Designing a nanobody against a RidA family protein

The target is a RidA family protein from Actinomycetes: MTTIPLSHHRSHGEWVFTSGQIGRDADGMVPSAFGAQMRVAIQSLRANLEAAGASLDSVVKTTVYLKRQEDFAEMNEIYATYFDQPWPARSTVVAGMVRPELSFEIDAIAYRRPS

The starting nanobody, numbered sequentially rather than by an antibody scheme, is: QVQLVESGGGLVQPGGSLRLSCAASGSIFSDNAMGWYRQAPGKQRELVAHITSRGRTNYADSVKGRFTISRDNAKNTVYLQMNSLKPEDTAVYYCNELIVVGLGDGKLVAYPDDSWGQGTQVTVSS

Predicted complex (target, then binder):
């Protein structure tokens, strides 16, 4: 696969913006079960935030894309195991995905807090 | 939800060998990456080896060439063959499921499940 024209994350000052993170693991596998796919996507989000000096704790905004409305309850259950209060601001939408195996995608905006 | 049971630890002299086993239950083992961690007294738990669902392996520098991770998906078991053991390898060893993801630059990051088993003690002493 050639490089797609995007950065996995970009920083401006203390602000960190991630691209859409999907549930593809290091082997290129996308789990078929929604919960497993979401967990991979969230760990990809975490890895990209940490590479930028941020963390899941520093996220202030998420955008969540779901393929199916029926996954909304399970998404919230899993989401609450990765994020804490005060919750990030969030948009959650049902949308068509660019690849048929994708059922979940997330991006984030984080603010690295000064020490 | 996966339950993992580590076994195969023991007391061994420097230069000796041990083979650790990790039996998994209650999940789709073949779809998951698996890893071995160790924790010496007063130290942080560290990843020593992992193996992806497709069989790709990775090792900490301190164990490369001495340890070999393998998996038997039919038996839902992951193994750690430890050769040329040193006193520095003394630790409790744990296995866990991992999610392994890639950064865009070819680097890999592994995240373990939050639940840990009891582990198996490995003691290397003269």
């Amino acid at each position: 696969m050639t490089t797609i024209p995007l950065s996995h994350h970009r920083s401006h000052g203390e602000w960190v913006f991630t691209s859409g993170q999907i549930g593809r693991d290091a082997d290129g596998m996308v789990p078929s079960a929604f919960g497993a796919q979401m967990r991979v996507a969230i760990q990809s989000l975490r890895a990209n935030l940490e590479a930028a000096g941020a963390s899941l704790d520093s996220v202030v905004k998420t955008t969540v894309y779901l393929k199916r409305q029926e996954d909304f309850a399970e998404m919230n259950e899993i989401y609450a195991t990765y994020f804490d209060q005060p919750w990030p601001a969030r948009s959650t939408v049902v949308a068509g995905m660019v690849r048929p195996e994708l059922s979940f995608e997330i991006d984030a905006i984080a603010y690295r807090r000064p020490s | 939800q996966v339950q993992l049971v580590e076994s195969g630890g023991g007391l061994v002299q420097p230069g000796g060998s041990l083979r650790l086993s990790c039996a998994a239950s209650g999940s789709i083992f073949s779809d998951n990456a698996m890893g071995w961690y160790r924790q010496a007294p007063g130290k942080q738990r560290e990843l020593v080896a992992h193996i992806t669902s497709r069989g790709r392996t990775n090792y900490a520098d301190s164990v490369k060439g001495r340890f070999t991770i393998s998996r038997d998906n039919a038996k839902n078991t992951v193994y750690l063959q430890m050769n040329s053991l040193k006193p520095e390898d003394t630790a409790v060893y744990y296995c866990n499921e991992l999610i392994v993801v890639g950064l865009g630059d070819g680097k890999l990051v592994a995240y373990p499940d939050d639940s840990w088993g009891q582990g198996t003690q490995v003691t290397v002493s003269s």

All structures and outcomes here are computed predictions, and no affinity has been measured.

What happens when the nanobody's arginine 54 goes to lysine and valine 109 to tryptophan? Predicted affinity is far lower than at the start. Originally, Arg54 in CDR2 rests against the target's Asp27 and Met29, with a backbone hydrogen bond to Asp27, while Val109 in CDR3 lies on the target's Ala47. Tryptophan may be too bulky there, but the mutant has no reliable pose to check.

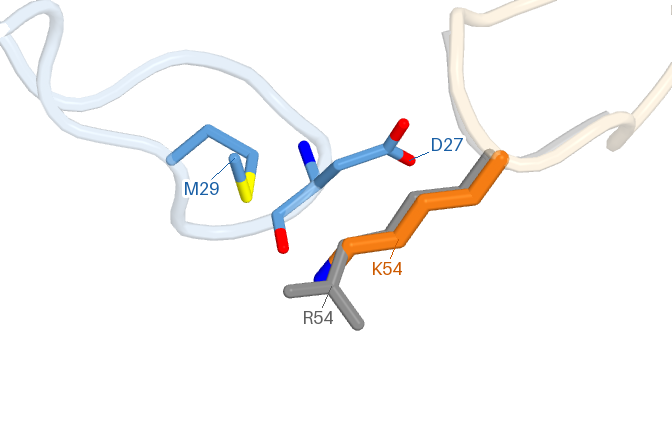
Arginine 54 to lysine, overlaid on the starting pose near Asp27 and Met29, with the old side chain gray, the new one orange and target residues blue. These views use one predicted model apiece and draw its polar contacts as dashes; some don't hold up in repeat predictions, and the text doesn't count them.

How about serine 53 to alanine with glycine 102 to methionine? This mutant scores above the start and becomes the running best. The nanobody's Gly102 only grazes the target's Ala26, whereas Met102 packs against it, plausibly burying more nonpolar surface. Position 53 stays marginal, and the nanobody's Leu103 loses the target's Ala51. Methionine offers the easier explanation, though neither mutation is tested alone.

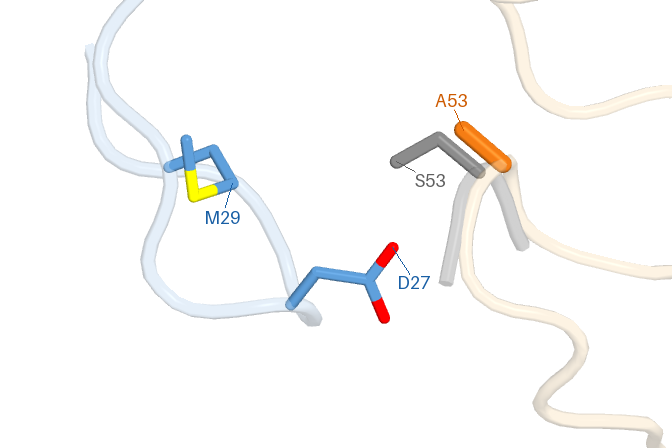
Serine 53 to alanine, beside the target's Asp27 and Met29.

What comes of arginine 56 to proline and leucine 103 to tryptophan? Predicted affinity is far lower than for the running best. The nanobody's Arg56, initially salt-bridged to the target's Asp27, by now only brushes it, as does proline. Trp103 keeps leucine's contact with the target's Asn48 but trades Ala47 for His8, His9 and Ala51. The ring may fit poorly despite its reach, or proline may strain CDR2.

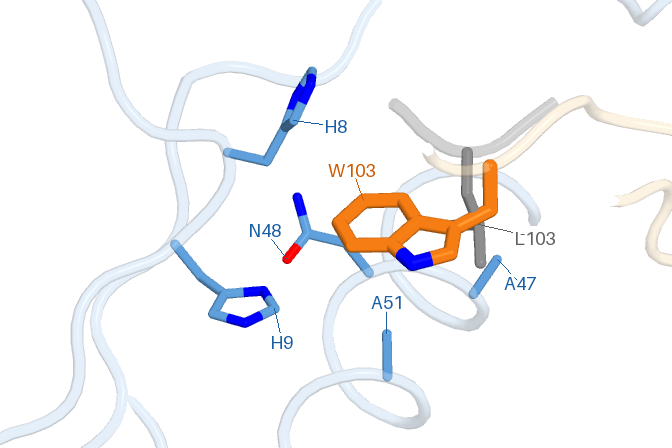
Leucine 103 to tryptophan, among the target's His8, His9, Ala47, Asn48 and Ala51.

Where do alanine 53 to glycine, valine 100 to phenylalanine, valine 109 to aspartate and tyrosine 111 to tryptophan lead? The mutant scores far below the running best and docks differently. The nanobody's Val100 normally pairs backbones with the target's Ala26, while Tyr111 lies along the helix at Gln43, Arg46 and Ala47, hydrogen bonding to Glu50 and the Ala47 backbone. Now Trp111 sits on the target's Ile4, Phe100 and Asp109 skim its Met1 and His8, and Gly53 has no lasting contact.

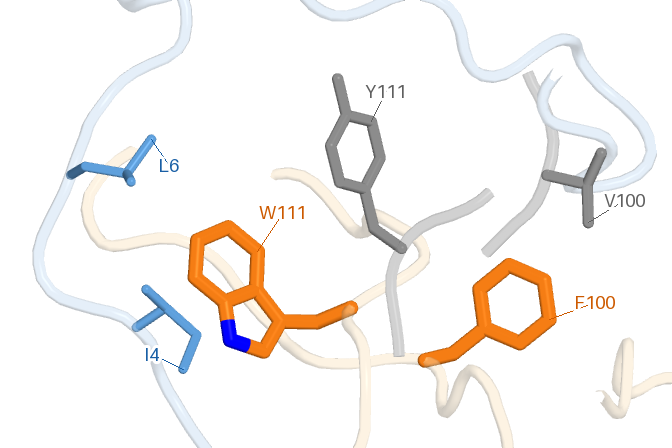
Tyrosine 111 to tryptophan and valine 100 to phenylalanine, with the earlier nanobody overlaid on the new pose near the target's Ile4 and Leu6.

What about threonine 52 to lysine, alanine 53 to arginine, arginine 54 to valine and valine 100 to tryptophan? Predicted affinity comes out far lower. Lys52 turns threonine's hydrogen bond with the target's Asp27 into a salt bridge, and the nanobody's Asp114 gains another with the target's Arg46. However, Val54 lets go of Asp27, Arg53 merely grazes the target's Met29, and Trp100 keeps the backbone bond to Ala26 without valine's packing. The new charge pairs apparently cannot offset the lost fit.

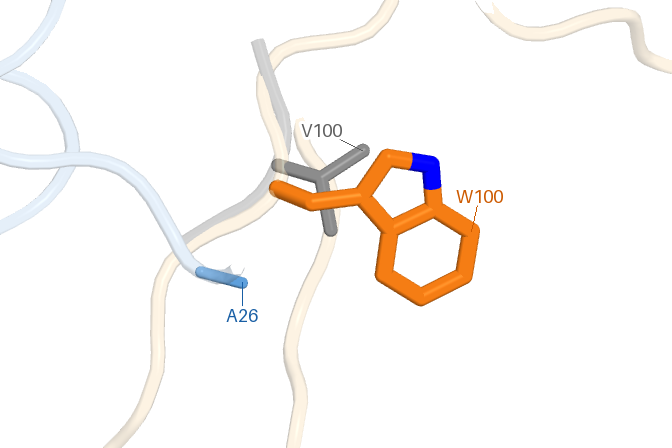
Valine 100 to tryptophan, next to the target's Ala26.

How does the design respond to arginine 56 to tyrosine, valine 100 to tyrosine, valine 101 to methionine and valine 109 to tyrosine? It scores far below the running best, with no dependable pose. The three valines ordinarily pack on the target: Val100 on Ala26, Val101 on Gln43 and Ser44, and Val109 on Ala47. Enlarging them all may crowd a close-fitting surface.

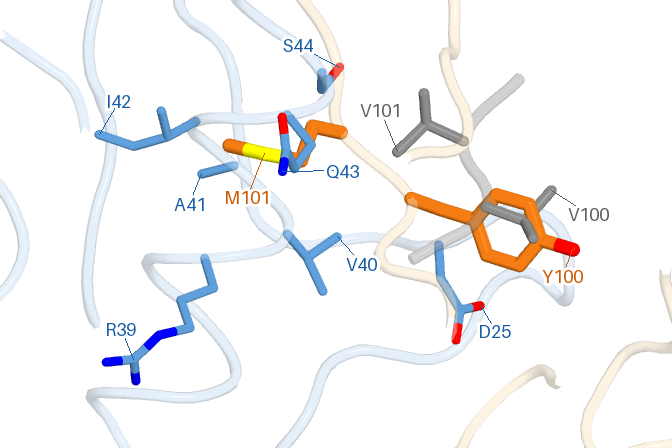
Valine 101 to methionine and valine 100 to tyrosine, overlaid on the running best's pose near the target's Asp25 and Arg39 through Ser44.

What follows from arginine 54 to isoleucine, valine 101 to proline, leucine 103 to valine and leucine 108 to tyrosine? Predicted affinity is far lower, and the placement is uncertain. Proline restricts the backbone where the nanobody's Val101 meets the target's helix, and a shorter Val103 might not reach the target's Ala47 and Asn48. Either could matter, but their effects cannot be separated from the other two.

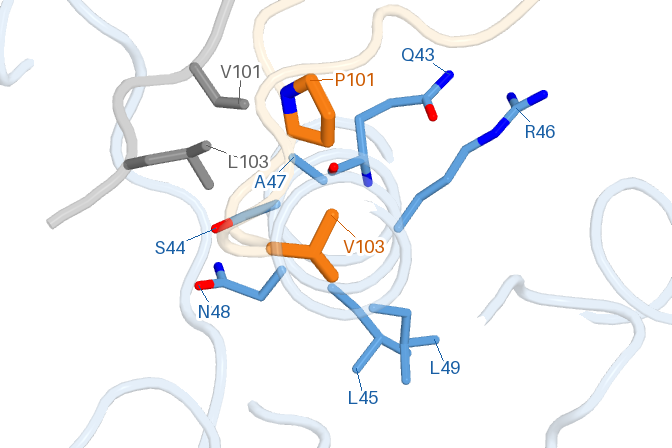
Valine 101 to proline and leucine 103 to valine, overlaid on the running best's pose along the target's Gln43 through Leu49.

And arginine 56 to leucine with leucine 103 to phenylalanine? This pair scores far below the running best. Leu56 loses even arginine's faint touch on the target. Phe103 behaves like the earlier tryptophan, leaving the target's Ala47 and packing on His8, His9, Asn48 and Ala51. The repetition suggests that an aromatic ring suits this spot less well than leucine.

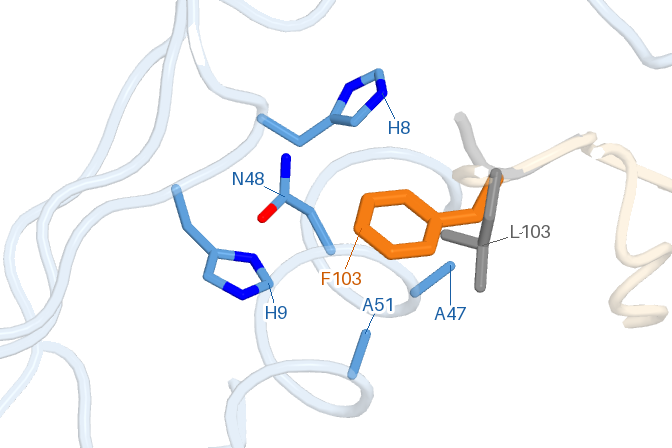
Leucine 103 to phenylalanine, among the target's His8, His9, Ala47, Asn48 and Ala51.

What do isoleucine 28 to aspartate, arginine 54 to leucine, arginine 56 to leucine and threonine 57 to isoleucine do? Predicted affinity is higher, and all four carry forward in the new running best. Leu54 preserves the packing and backbone hydrogen bond at the target's Asp27, so that contact needs no positive charge. Leu56 now packs on the target's Ala26, a nonpolar match that may help. Positions 28 and 57 make no stable target contact before or after. Leu56's presence here also casts more suspicion on Phe103 in the previous mutant.

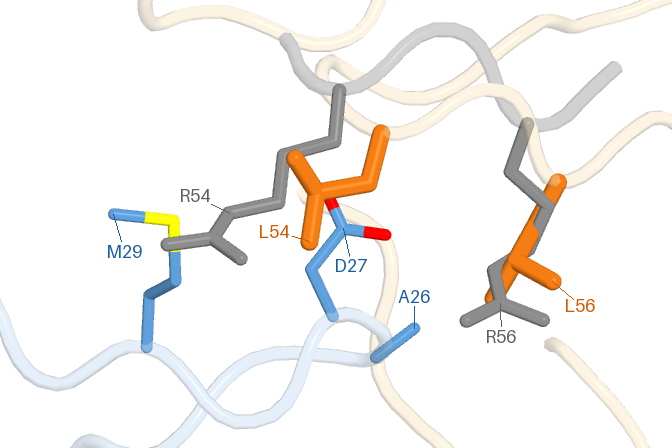
Arginine 54 to leucine and arginine 56 to leucine, beside the target's Ala26, Asp27 and Met29.

What is the effect of isoleucine 99 to phenylalanine, valine 100 to isoleucine, valine 101 to proline and glycine 104 to leucine? The mutant scores far below the new running best and lacks a trustworthy pose. The nanobody's Ile99 normally nestles against the target's Arg39, Val40 and Gln43. Rebuilding it and both neighboring valines may disturb the stretch that links the target's helix to its Ala26 loop.

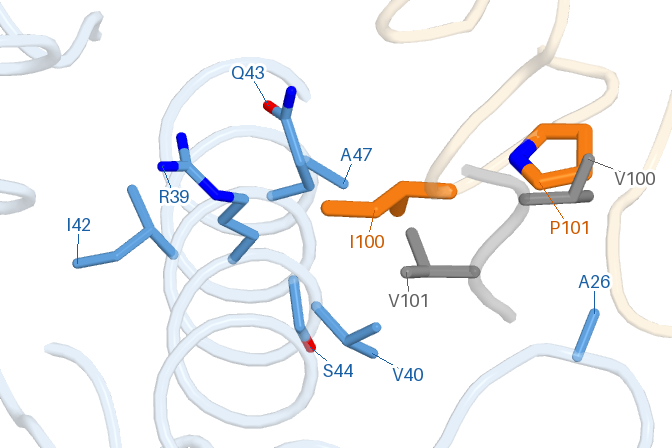
Valine 100 to isoleucine and valine 101 to proline, overlaid on the running best's pose near the target's Ala26, Val40, Gln43 and Ser44.

How do leucine 54 to tryptophan and tyrosine 111 to lysine fare? Predicted affinity is far lower, and no pose is convincing. Lysine could in principle pair with the target's Glu50, but it lacks tyrosine's broad ring and brings positive charge near the target's Arg46. Trp54, meanwhile, puts much more bulk beside the target's Asp27. Either may contribute.

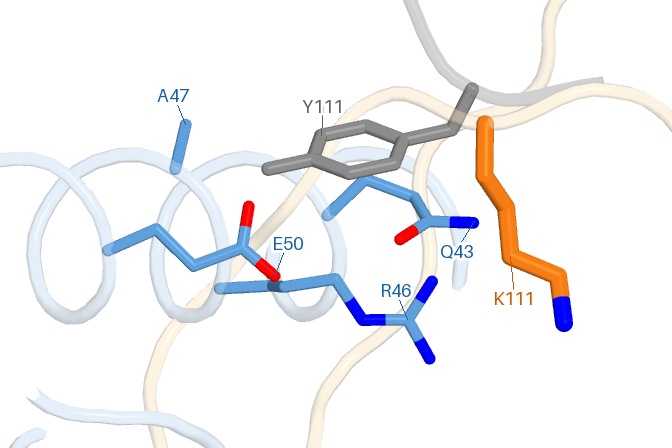
Tyrosine 111 to lysine, overlaid on the running best's pose by the target's Gln43, Arg46, Ala47 and Glu50.

What if leucine 54 goes to asparagine, valine 101 to tyrosine, glycine 104 to glutamine and leucine 108 to methionine? The result scores far below the running best. The nanobody's Gly104 and Leu108 only skim the target beforehand, whereas Val101 fits against the target's Gln43 and Ser44, where tyrosine may lack room. The mutant's pose is too uncertain to confirm this.

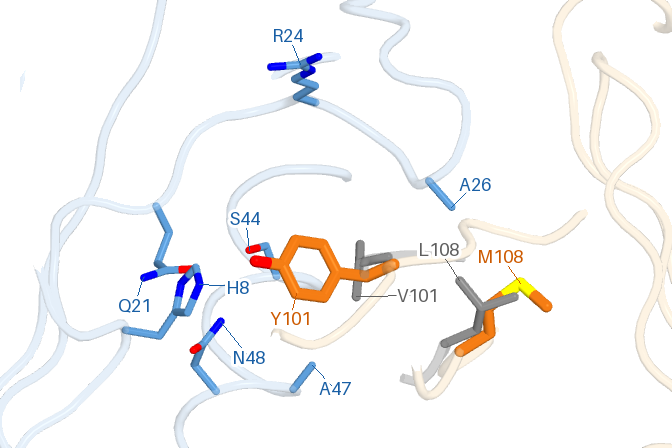
Valine 101 to tyrosine and leucine 108 to methionine, with target residues including His8, Ala26, Ser44 and Ala47.

What results from leucine 54 to arginine, leucine 103 to arginine, glycine 104 to threonine and tyrosine 111 to phenylalanine? Predicted affinity is lower. Phe111 keeps the ring's packing but, lacking a hydroxyl, loses the hydrogen bonds to the target's Glu50 and Ala47. Arg103 swaps the target's Ala47 and Asn48 for Ala51. These losses seem to outweigh the new packing of Arg54 on the target's Met29 and Thr104 on its His8.

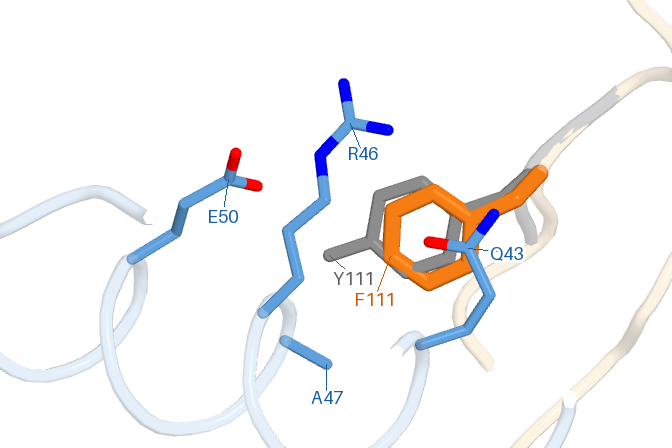
Tyrosine 111 to phenylalanine, against the target's Gln43, Arg46, Ala47 and Glu50.

How about threonine 52 to isoleucine, leucine 56 to lysine, leucine 103 to isoleucine and tyrosine 111 to asparagine? This mutant scores far below the running best and cannot be placed with confidence. Isoleucine has no hydroxyl to replace Thr52's hydrogen bond with the target's Asp27, and asparagine is probably too short to cover the helix as Tyr111 does. Both ends of the interface may suffer.

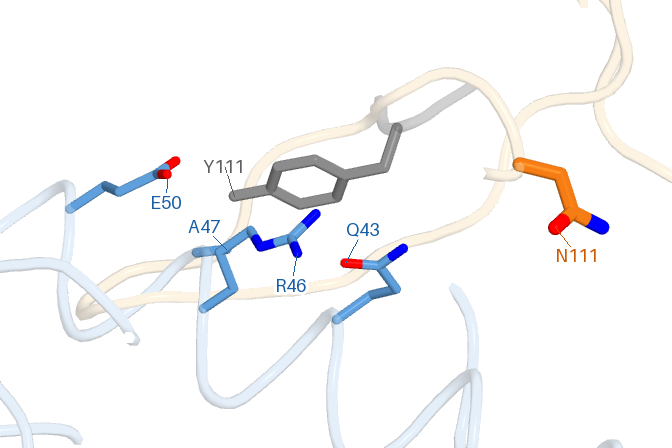
Tyrosine 111 to asparagine, overlaid on the running best's pose by the target's Gln43, Arg46, Ala47 and Glu50.

What happens with alanine 53 to arginine, leucine 54 to lysine, isoleucine 57 to alanine and methionine 102 to lysine? Predicted affinity is lower. Arg53 keeps the backbone hydrogen bond that alanine now makes to the target's Asp27, adding a salt bridge to Asp25 and packing on Met29. But Lys54 loses its position's backbone bond to Asp27, and neither Lys102 nor the nanobody's Leu56 packs on the target's Ala26. Nonpolar cover there may be worth more than a salt bridge.

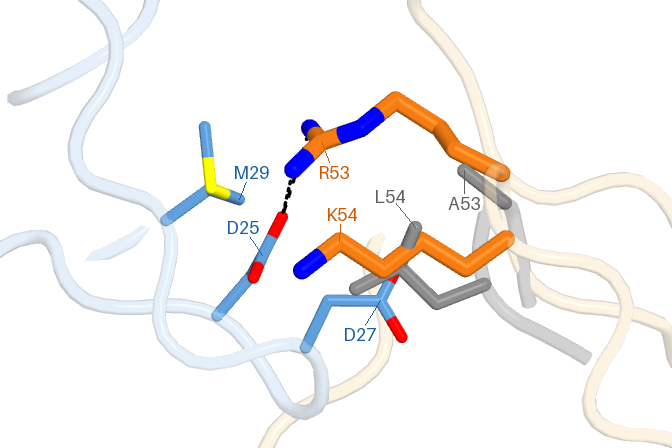
Alanine 53 to arginine and leucine 54 to lysine, beside the target's Asp25, Asp27 and Met29.

Where do alanine 53 to leucine, leucine 56 to valine, valine 101 to isoleucine and tyrosine 111 to arginine leave the design? It scores far below the running best. Leu53 gains the target's Met29 and Ile101 its Ala47, but Val56 loses its Ala26. Arg111 forms a salt bridge with the target's Glu50, yet gives up Ala47 and sits close to the like-charged Arg46, which probably undercuts the benefit.

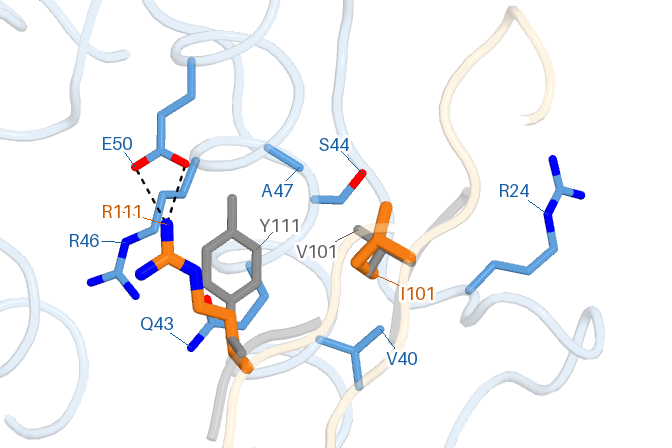
Valine 101 to isoleucine and tyrosine 111 to arginine, near the target's Gln43, Ser44, Arg46, Ala47 and Glu50.

The best design overall carries Asp28, Ala53, Leu54, Leu56, Ile57 and Met102. It scores far above the start, with a confidently predicted interface: QVQLVESGGGLVQPGGSLRLSCAASGSDFSDNAMGWYRQAPGKQRELVAHITALGLINYADSVKGRFTISRDNAKNTVYLQMNSLKPEDTAVYYCNELIVVMLGDGKLVAYPDDSWGQGTQVTVSS

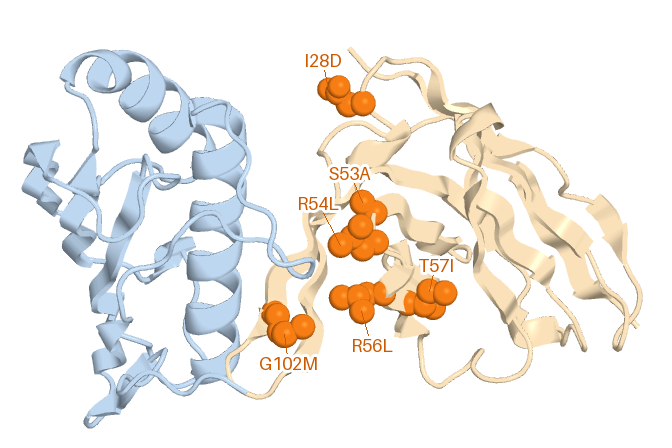
The final complex, with the target pale blue, the nanobody pale orange and side chains that differ from the start as orange spheres.

Along the target's helix, from Arg39 to Glu50, the predictions favor modest aliphatic side chains at the nanobody's Ile99, Val101, Leu103 and Val109, plus Tyr111, which supplies both a ring for packing and a hydroxyl for hydrogen bonding. At the target's loop, they favor nonpolar Leu56, Val100 and Met102 around Ala26, with Val100 also pairing backbones. The target's Asp27 takes hydrogen bonds from Thr52 and through backbone contacts with Ala53 and Leu54, with no salt bridge needed.

The predictions argue against aromatic rings at nanobody positions 100, 101, 103 and 109, proline at 101, replacing Tyr111, and trading close packing for charge pairs. Because every mutant combines several mutations, these preferences are inferences from patterns rather than isolated effects.